# A nanobody against a Solimonas HPF/RaiA protein

The binder covers the edge and face of a β-sheet, along with nearby loops and part of a helix, on an HPF/RaiA family ribosome-associated protein from Solimonas. This surface mixes nonpolar side chains with several arginines. The binder is a nanobody that reaches it mainly through its CDR3 loop. All structures here are models, and every effect on binding is calculated rather than measured.

Target sequence: MLQPLQMTFRNLEPSPALETRIRKFAERIDRFYGAIVGCRVVVDRQNGGASPQGLYRASVDLRLPGASIASTRSRGGQHAHEDPYVAVRNAFDAITRLLESHARRQRRPASRRIAAA

Starting nanobody: QVQLQESGGGLVAAGGSLRLSCAASGNSISGDSMGWYRQAPGKERELVASITTRGITNYADSVKGRFTISRDNAKNTVYLAMASLKPEDTAVYYCAALRGYTVSGFLPDERWIDYWGQGTQVTVSS

Residues are numbered sequentially along each chain, not by an antibody scheme. Every mutation is in the binder, and each candidate is built on and compared with the running best, initially the starting nanobody.

## Along the target's edge strand

What does Tyr101→Gly do?

Prediction: It is computed to be unfavorable. The binder's Tyr101 forms a backbone hydrogen bond with target Phe9 and rests against target Pro14. With glycine, the complex cannot be modelled reliably. Removing the ring probably both uncovers the proline and loosens the paired backbone.

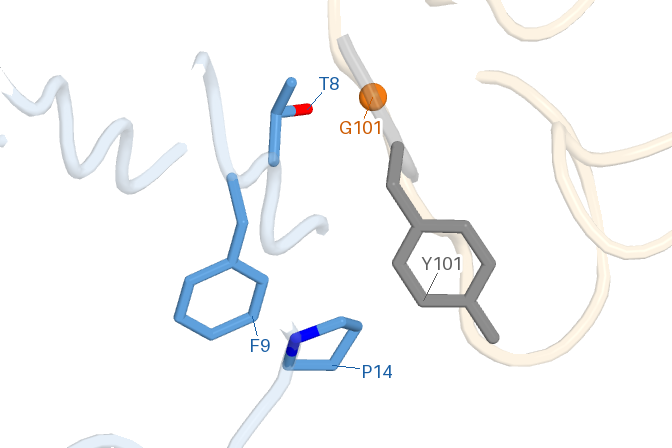
Tyr101→Gly overlaid on the earlier design's pose near target Thr8, Phe9 and Pro14, with the old side chain gray, the new one orange and target residues blue. Only one of the repeated predictions is pictured each time, with dashes for its possible hydrogen bonds; some don't hold up in repeat predictions, and the text doesn't count them.

How does Arg54→Phe/Gly105→Leu fare?

Prediction: The pair comes out behind. Arg54, in CDR2, forms a salt bridge with target Glu13 that phenylalanine cannot make, while Gly105 has no lasting contact with the target. The candidate's placement is uncertain, and either the lost charge or the added bulk could be responsible.

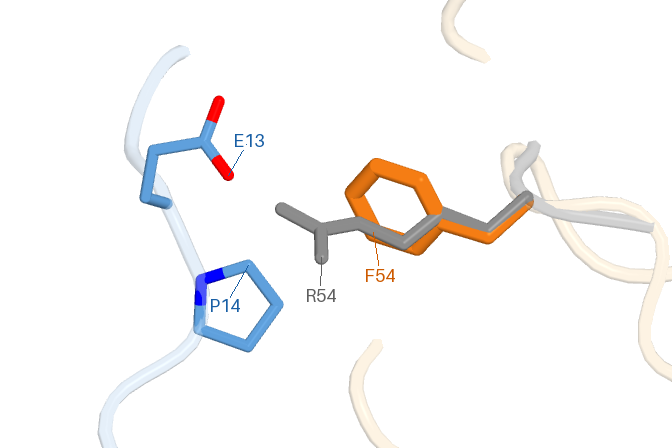
Arg54→Phe overlaid on the earlier design's pose, beside target Glu13 and Pro14.

What follows from Gly100→Leu?

Prediction: A weaker binder is expected. Gly100 only grazes target Thr8, Phe9 and Arg10, and leucine leaves no dependable binding arrangement. The loop may lie too close to the strand to admit a side chain here.

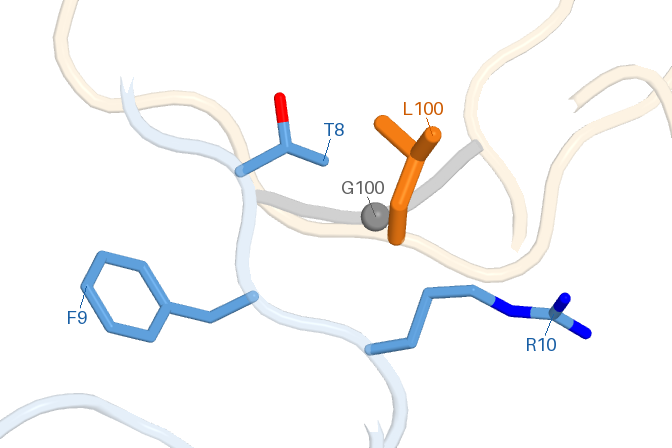
Gly100→Leu beside target Thr8, Phe9 and Arg10.

What is the effect of Val103→Ile?

Prediction: The computed outcome is about even. Both residues hydrogen-bond through their backbone to target Met7 and pack against target Met7, Phe9 and Glu19. Isoleucine also reaches target Pro14, to no evident benefit, so the running best keeps valine.

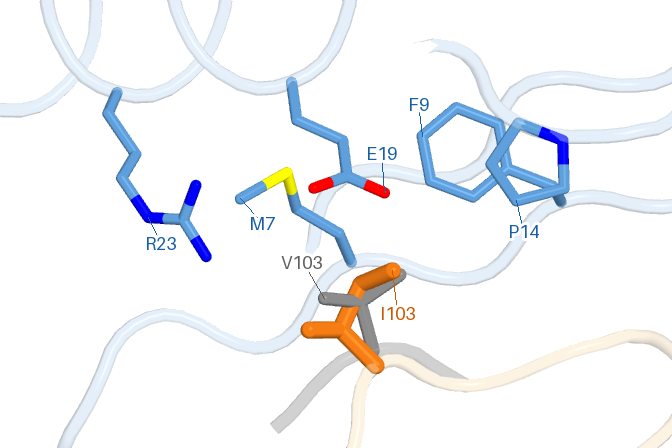
Val103→Ile among target Met7, Phe9, Pro14, Glu19 and Arg23.

## CDR3 across the strand and sheet face

What happens with Leu107→Val?

Prediction: This mutation is computed to be favorable and joins the running best. Leucine merely brushes target Gln6, whereas valine settles against target Pro4 and Gln6. The binder's Val103 also gains contact with target Pro14. The shorter, branched side chain seems to let the loop sit more snugly.

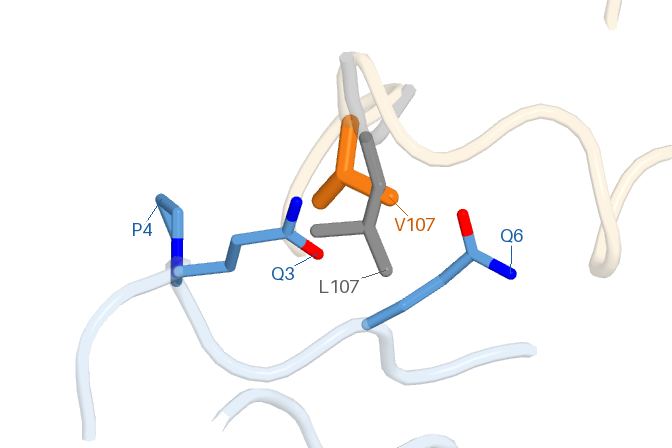
Leu107→Val near target Gln3, Pro4 and Gln6.

How does Asp109→Gly compare?

Prediction: It comes out far behind. Asp109 lies against target Arg63 and forms a salt bridge with it, while the glycine candidate has no trustworthy docked structure. The acid may matter especially because the binder's own Arg111 sits near that same positive charge.

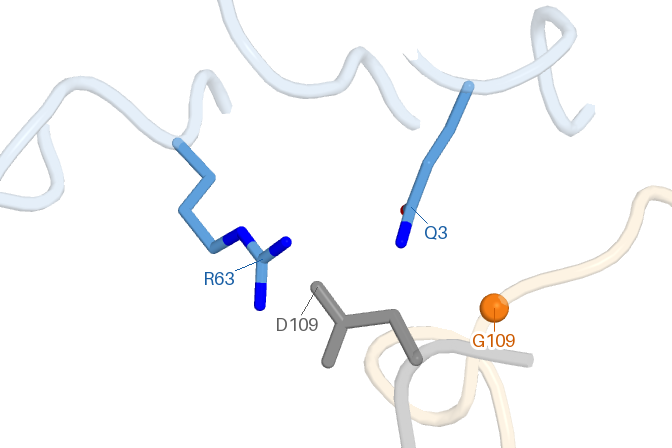
Asp109→Gly overlaid on the earlier design's pose, near target Gln3 and Arg63.

What does Gly100→Asn bring?

Prediction: The candidate is expected to be a much weaker binder. Glycine's light contact with target Thr8, Phe9 and Arg10 gives way to an unresolved interface. Since polar and nonpolar replacements both lose ground, limited space or a backbone shape that needs glycine is the likelier cause.

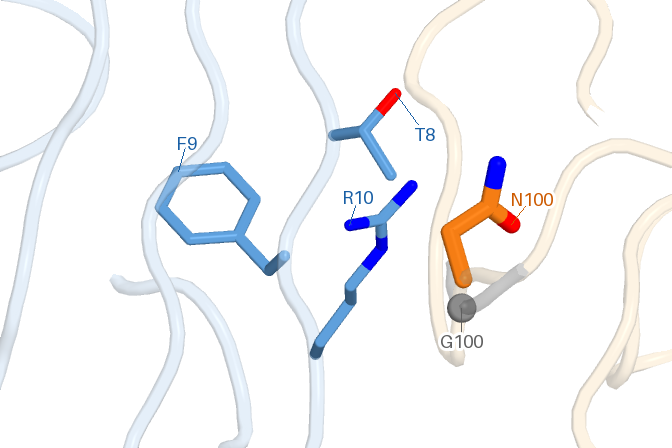
Gly100→Asn overlaid on the earlier design's pose, beside target Thr8, Phe9 and Arg10.

And Val103→Gly?

Prediction: This is computed to be strongly unfavorable. In the running best, valine packs against target Phe9, Pro14 and Glu19 while its backbone pairs with target Met7. Glycine yields no convincing complex. Given that isoleucine is tolerated, the site appears to need a branched, nonpolar side chain to fill it and steady the strand.

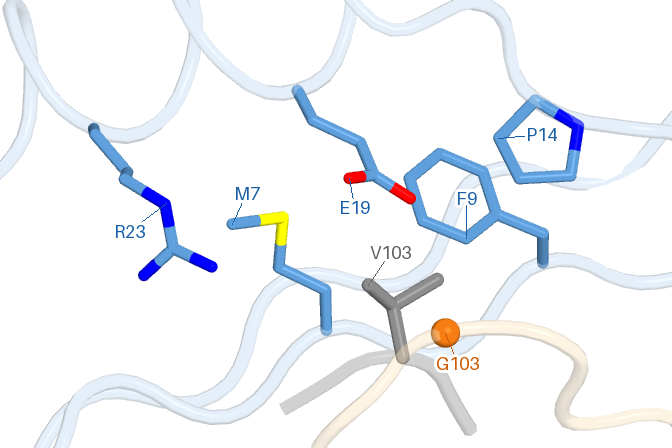
Val103→Gly among target Met7, Phe9, Pro14, Glu19 and Arg23.

Where does Thr102→Tyr leave the design?

Prediction: It falls well behind in the calculation. Threonine hydrogen-bonds to target Thr8, and with tyrosine the binder's position becomes uncertain. A large ring may not fit between the binder's two backbone-paired residues, Tyr101 and Val103.

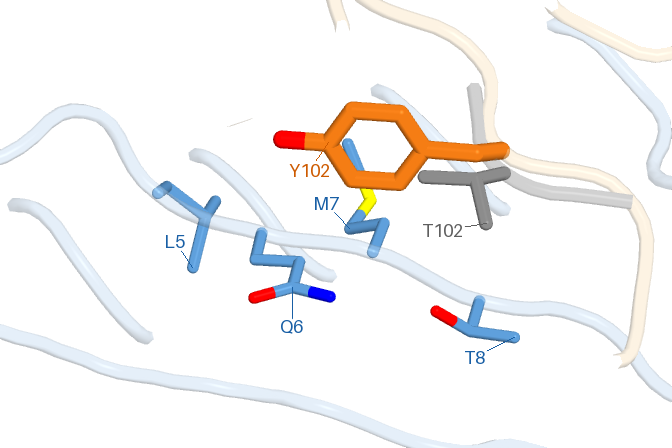
Thr102→Tyr beside target Leu5, Gln6, Met7 and Thr8.

What comes of Thr102→Val/Asp109→Gly?

Prediction: The combination is computed to be unfavorable. It removes the side-chain groups that bond to target Thr8 and Arg63, and no reliable complex emerges. The setback is smaller than with Asp109→Gly alone, which hints that valine is acceptable at 102, though neither model is secure.

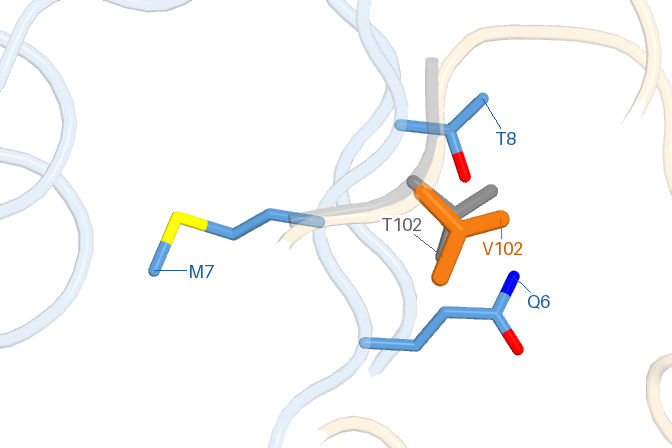
Thr102→Val, from the paired mutation, beside target Gln6, Met7 and Thr8.

## Around target Pro14 and Arg63

What does Tyr101→Phe change?

Prediction: It comes out behind. Phenylalanine keeps the backbone bond to target Phe9 and the contact with target Pro14. Elsewhere, the binder's Arg54 loses its salt bridge to target Glu13, and its Arg111 and Trp112 no longer pack against target Arg63. The hydroxyl may help position the binder, but the local contacts do not show how.

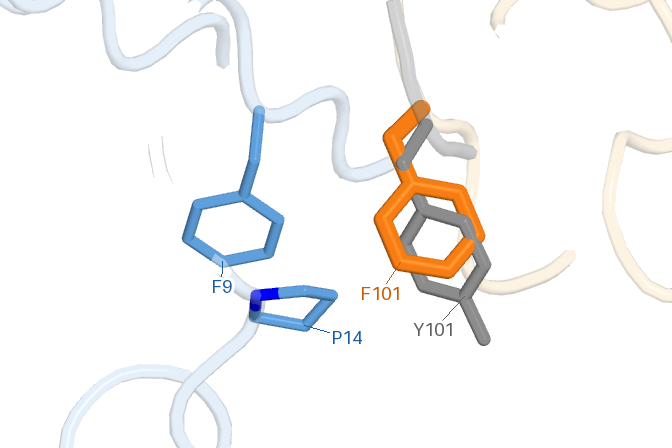
Tyr101→Phe beside target Phe9 and Pro14.

How does Trp112→Phe turn out?

Prediction: Weaker binding is expected. Tryptophan spreads over target Gly38, Cys39, Arg40, Asp61 and Arg63. Phenylalanine retains the backbone bond to Arg40 but covers only Cys39 and Arg40. A new contact between binder Leu98 and target Gln6 apparently cannot make up for the smaller ring.

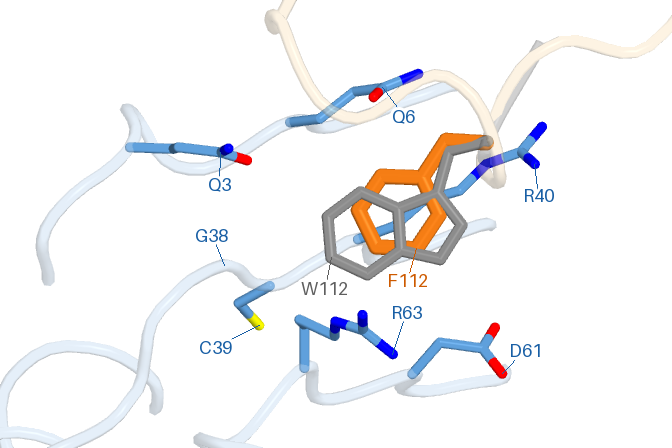
Trp112→Phe with target Gln3, Gln6, Gly38, Cys39, Arg40, Asp61 and Arg63.

What about Tyr101→Trp?

Prediction: The mutation is computed to be unfavorable. Tyrosine's contacts with target Phe9 and Pro14 are replaced by no well-defined interface. With glycine and phenylalanine also behind, this position seems to favor tyrosine's particular shape and hydroxyl over ring size alone.

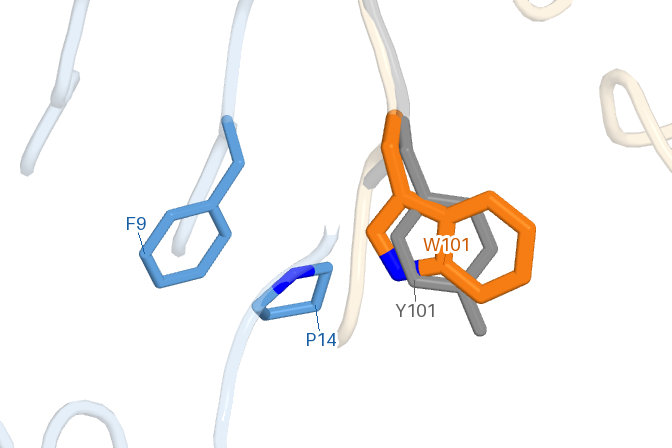
Tyr101→Trp beside target Phe9 and Pro14.

What is the result of Asp109→His?

Prediction: The candidate is expected to be a weaker binder, and its docking is doubtful. Histidine is polar but cannot reproduce aspartate's salt bridge with target Arg63. Both replacements tried here lack a negative charge, which suggests that the charge is what counts.

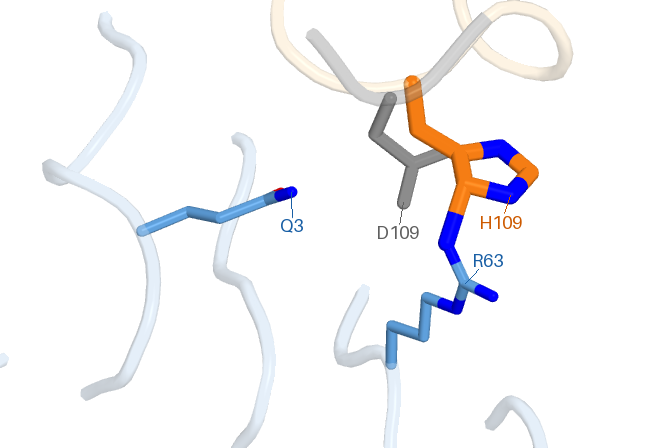
Asp109→His near target Gln3 and Arg63.

How does Gly100→Thr/Tyr101→Phe perform?

Prediction: It comes out far behind. The original pair runs along target Thr8 to Arg10 and touches target Pro14, whereas the new pair cannot be placed with confidence. Tyr101→Phe alone costs less and still docks, so threonine probably adds to the damage, in line with the other replacements of Gly100.

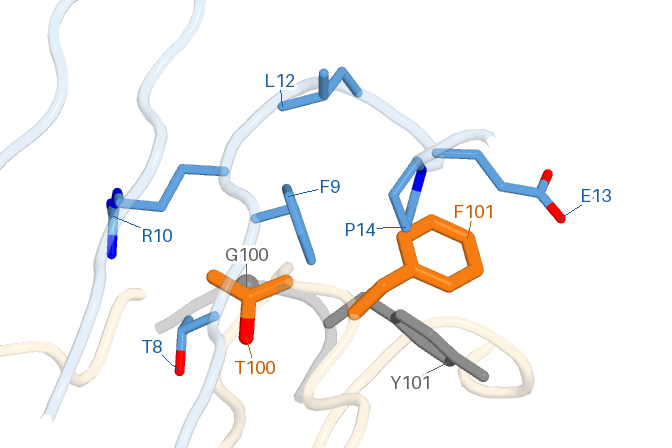
Gly100→Thr/Tyr101→Phe near target Thr8, Phe9, Arg10, Leu12, Glu13 and Pro14.

## Facing target Gln6, Thr8 and their neighbors

What does Leu98→Glu do?

Prediction: The calculation shows little difference, and leucine stays. Leucine skims target Gln6 and Arg40, while glutamate forms a salt bridge with Arg40. However, the binder's Arg54 and Asp109 lose their bridges to target Glu13 and Arg63, and its Arg99 stops packing against target Arg10. The gain and losses may cancel.

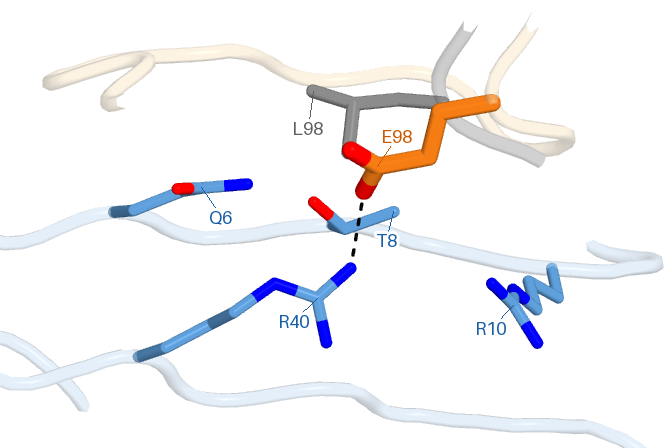
Leu98→Glu near target Gln6, Thr8, Arg10 and Arg40.

What follows from Thr102→Val/Ser104→Gly?

Prediction: The pair comes out ahead, and both mutations are carried forward. Thr102's hydrogen bond to target Thr8 becomes a light valine contact with target Gln6, Met7 and Thr8. Ser104's hydrogen bonds to the target's Leu5 backbone and Arg23 disappear, with no steady replacement. These losses do not explain the gain. Valine's preference for strands or glycine's flexibility might help, but neither mutation can be credited separately.

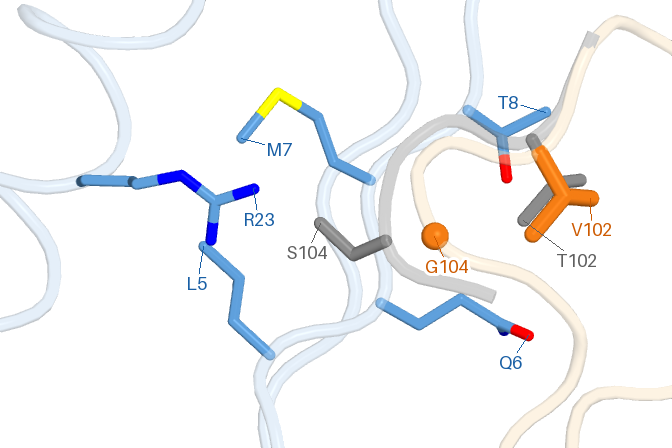
Thr102→Val/Ser104→Gly near target Leu5, Gln6, Met7, Thr8 and Arg23.

How does Leu98→Asn fare?

Prediction: This candidate is expected to be a much stronger binder and becomes the running best. Leucine now touches target Gln6 and Thr8 only lightly, and asparagine just grazes Gln6. The new packing appears elsewhere, with binder Val102 against target Thr8 and binder Pro108 against target Pro4. Asparagine may therefore act indirectly, by letting CDR3 settle into a better shape.

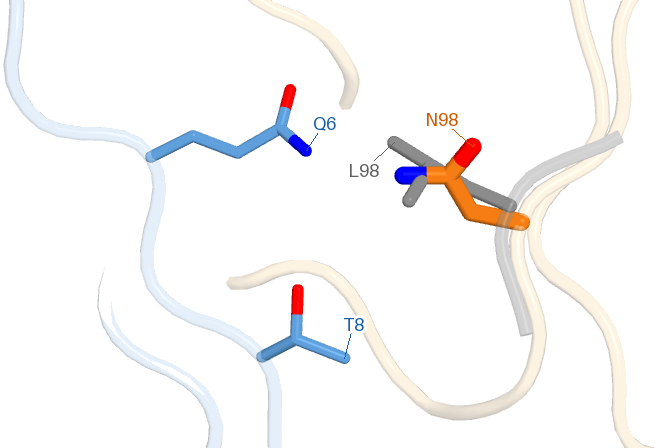
Leu98→Asn near target Gln6 and Thr8.

## The interface as a whole

The overall best design carries Leu98→Asn/Thr102→Val/Ser104→Gly/Leu107→Val. It is predicted to bind much more strongly than the starting nanobody, and its interface is modelled with confidence.

Final nanobody: QVQLQESGGGLVAAGGSLRLSCAASGNSISGDSMGWYRQAPGKERELVASITTRGITNYADSVKGRFTISRDNAKNTVYLAMASLKPEDTAVYYCAANRGYVVGGFVPDERWIDYWGQGTQVTVSS

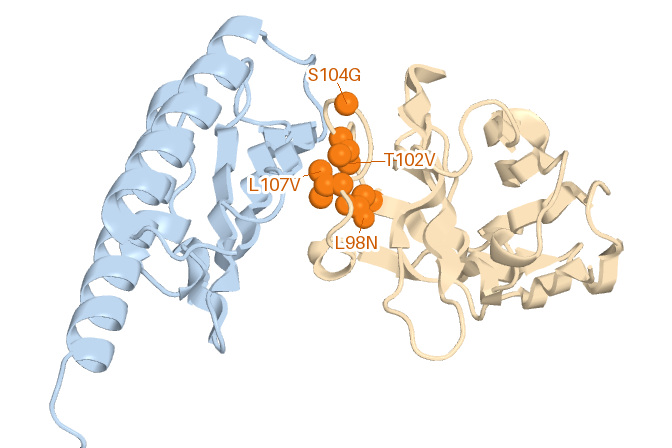
The whole final complex, with the target pale blue, the binder pale orange and the side chains that differ from the start as orange spheres.

The predictions favor a CDR3 that pairs its backbone with target Met7 and Phe9. Along that stretch, the binder does best with glycine at 100, tyrosine at 101 against target Pro14, and valine or isoleucine at 103. Compact residues suit the surrounding positions: valine at 107 against target Pro4 and Gln6, asparagine at 98, and valine at 102 together with glycine at 104.

On the sheet face, the models favor the binder's broad Trp112 ring and an acid at 109 opposite target Arg63. The best design also keeps salt bridges from binder Arg54 to target Glu13 and from binder Asp114 to target Arg10 and Arg40, though neither residue is tested alone.

The predictions argue against adding a side chain at 100, replacing Tyr101, placing a large ring at 102, stripping the side chain from 103, shrinking Trp112 or removing the charge at 109. They reward the fit of the whole loop more consistently than any extra hydrogen bond or salt bridge.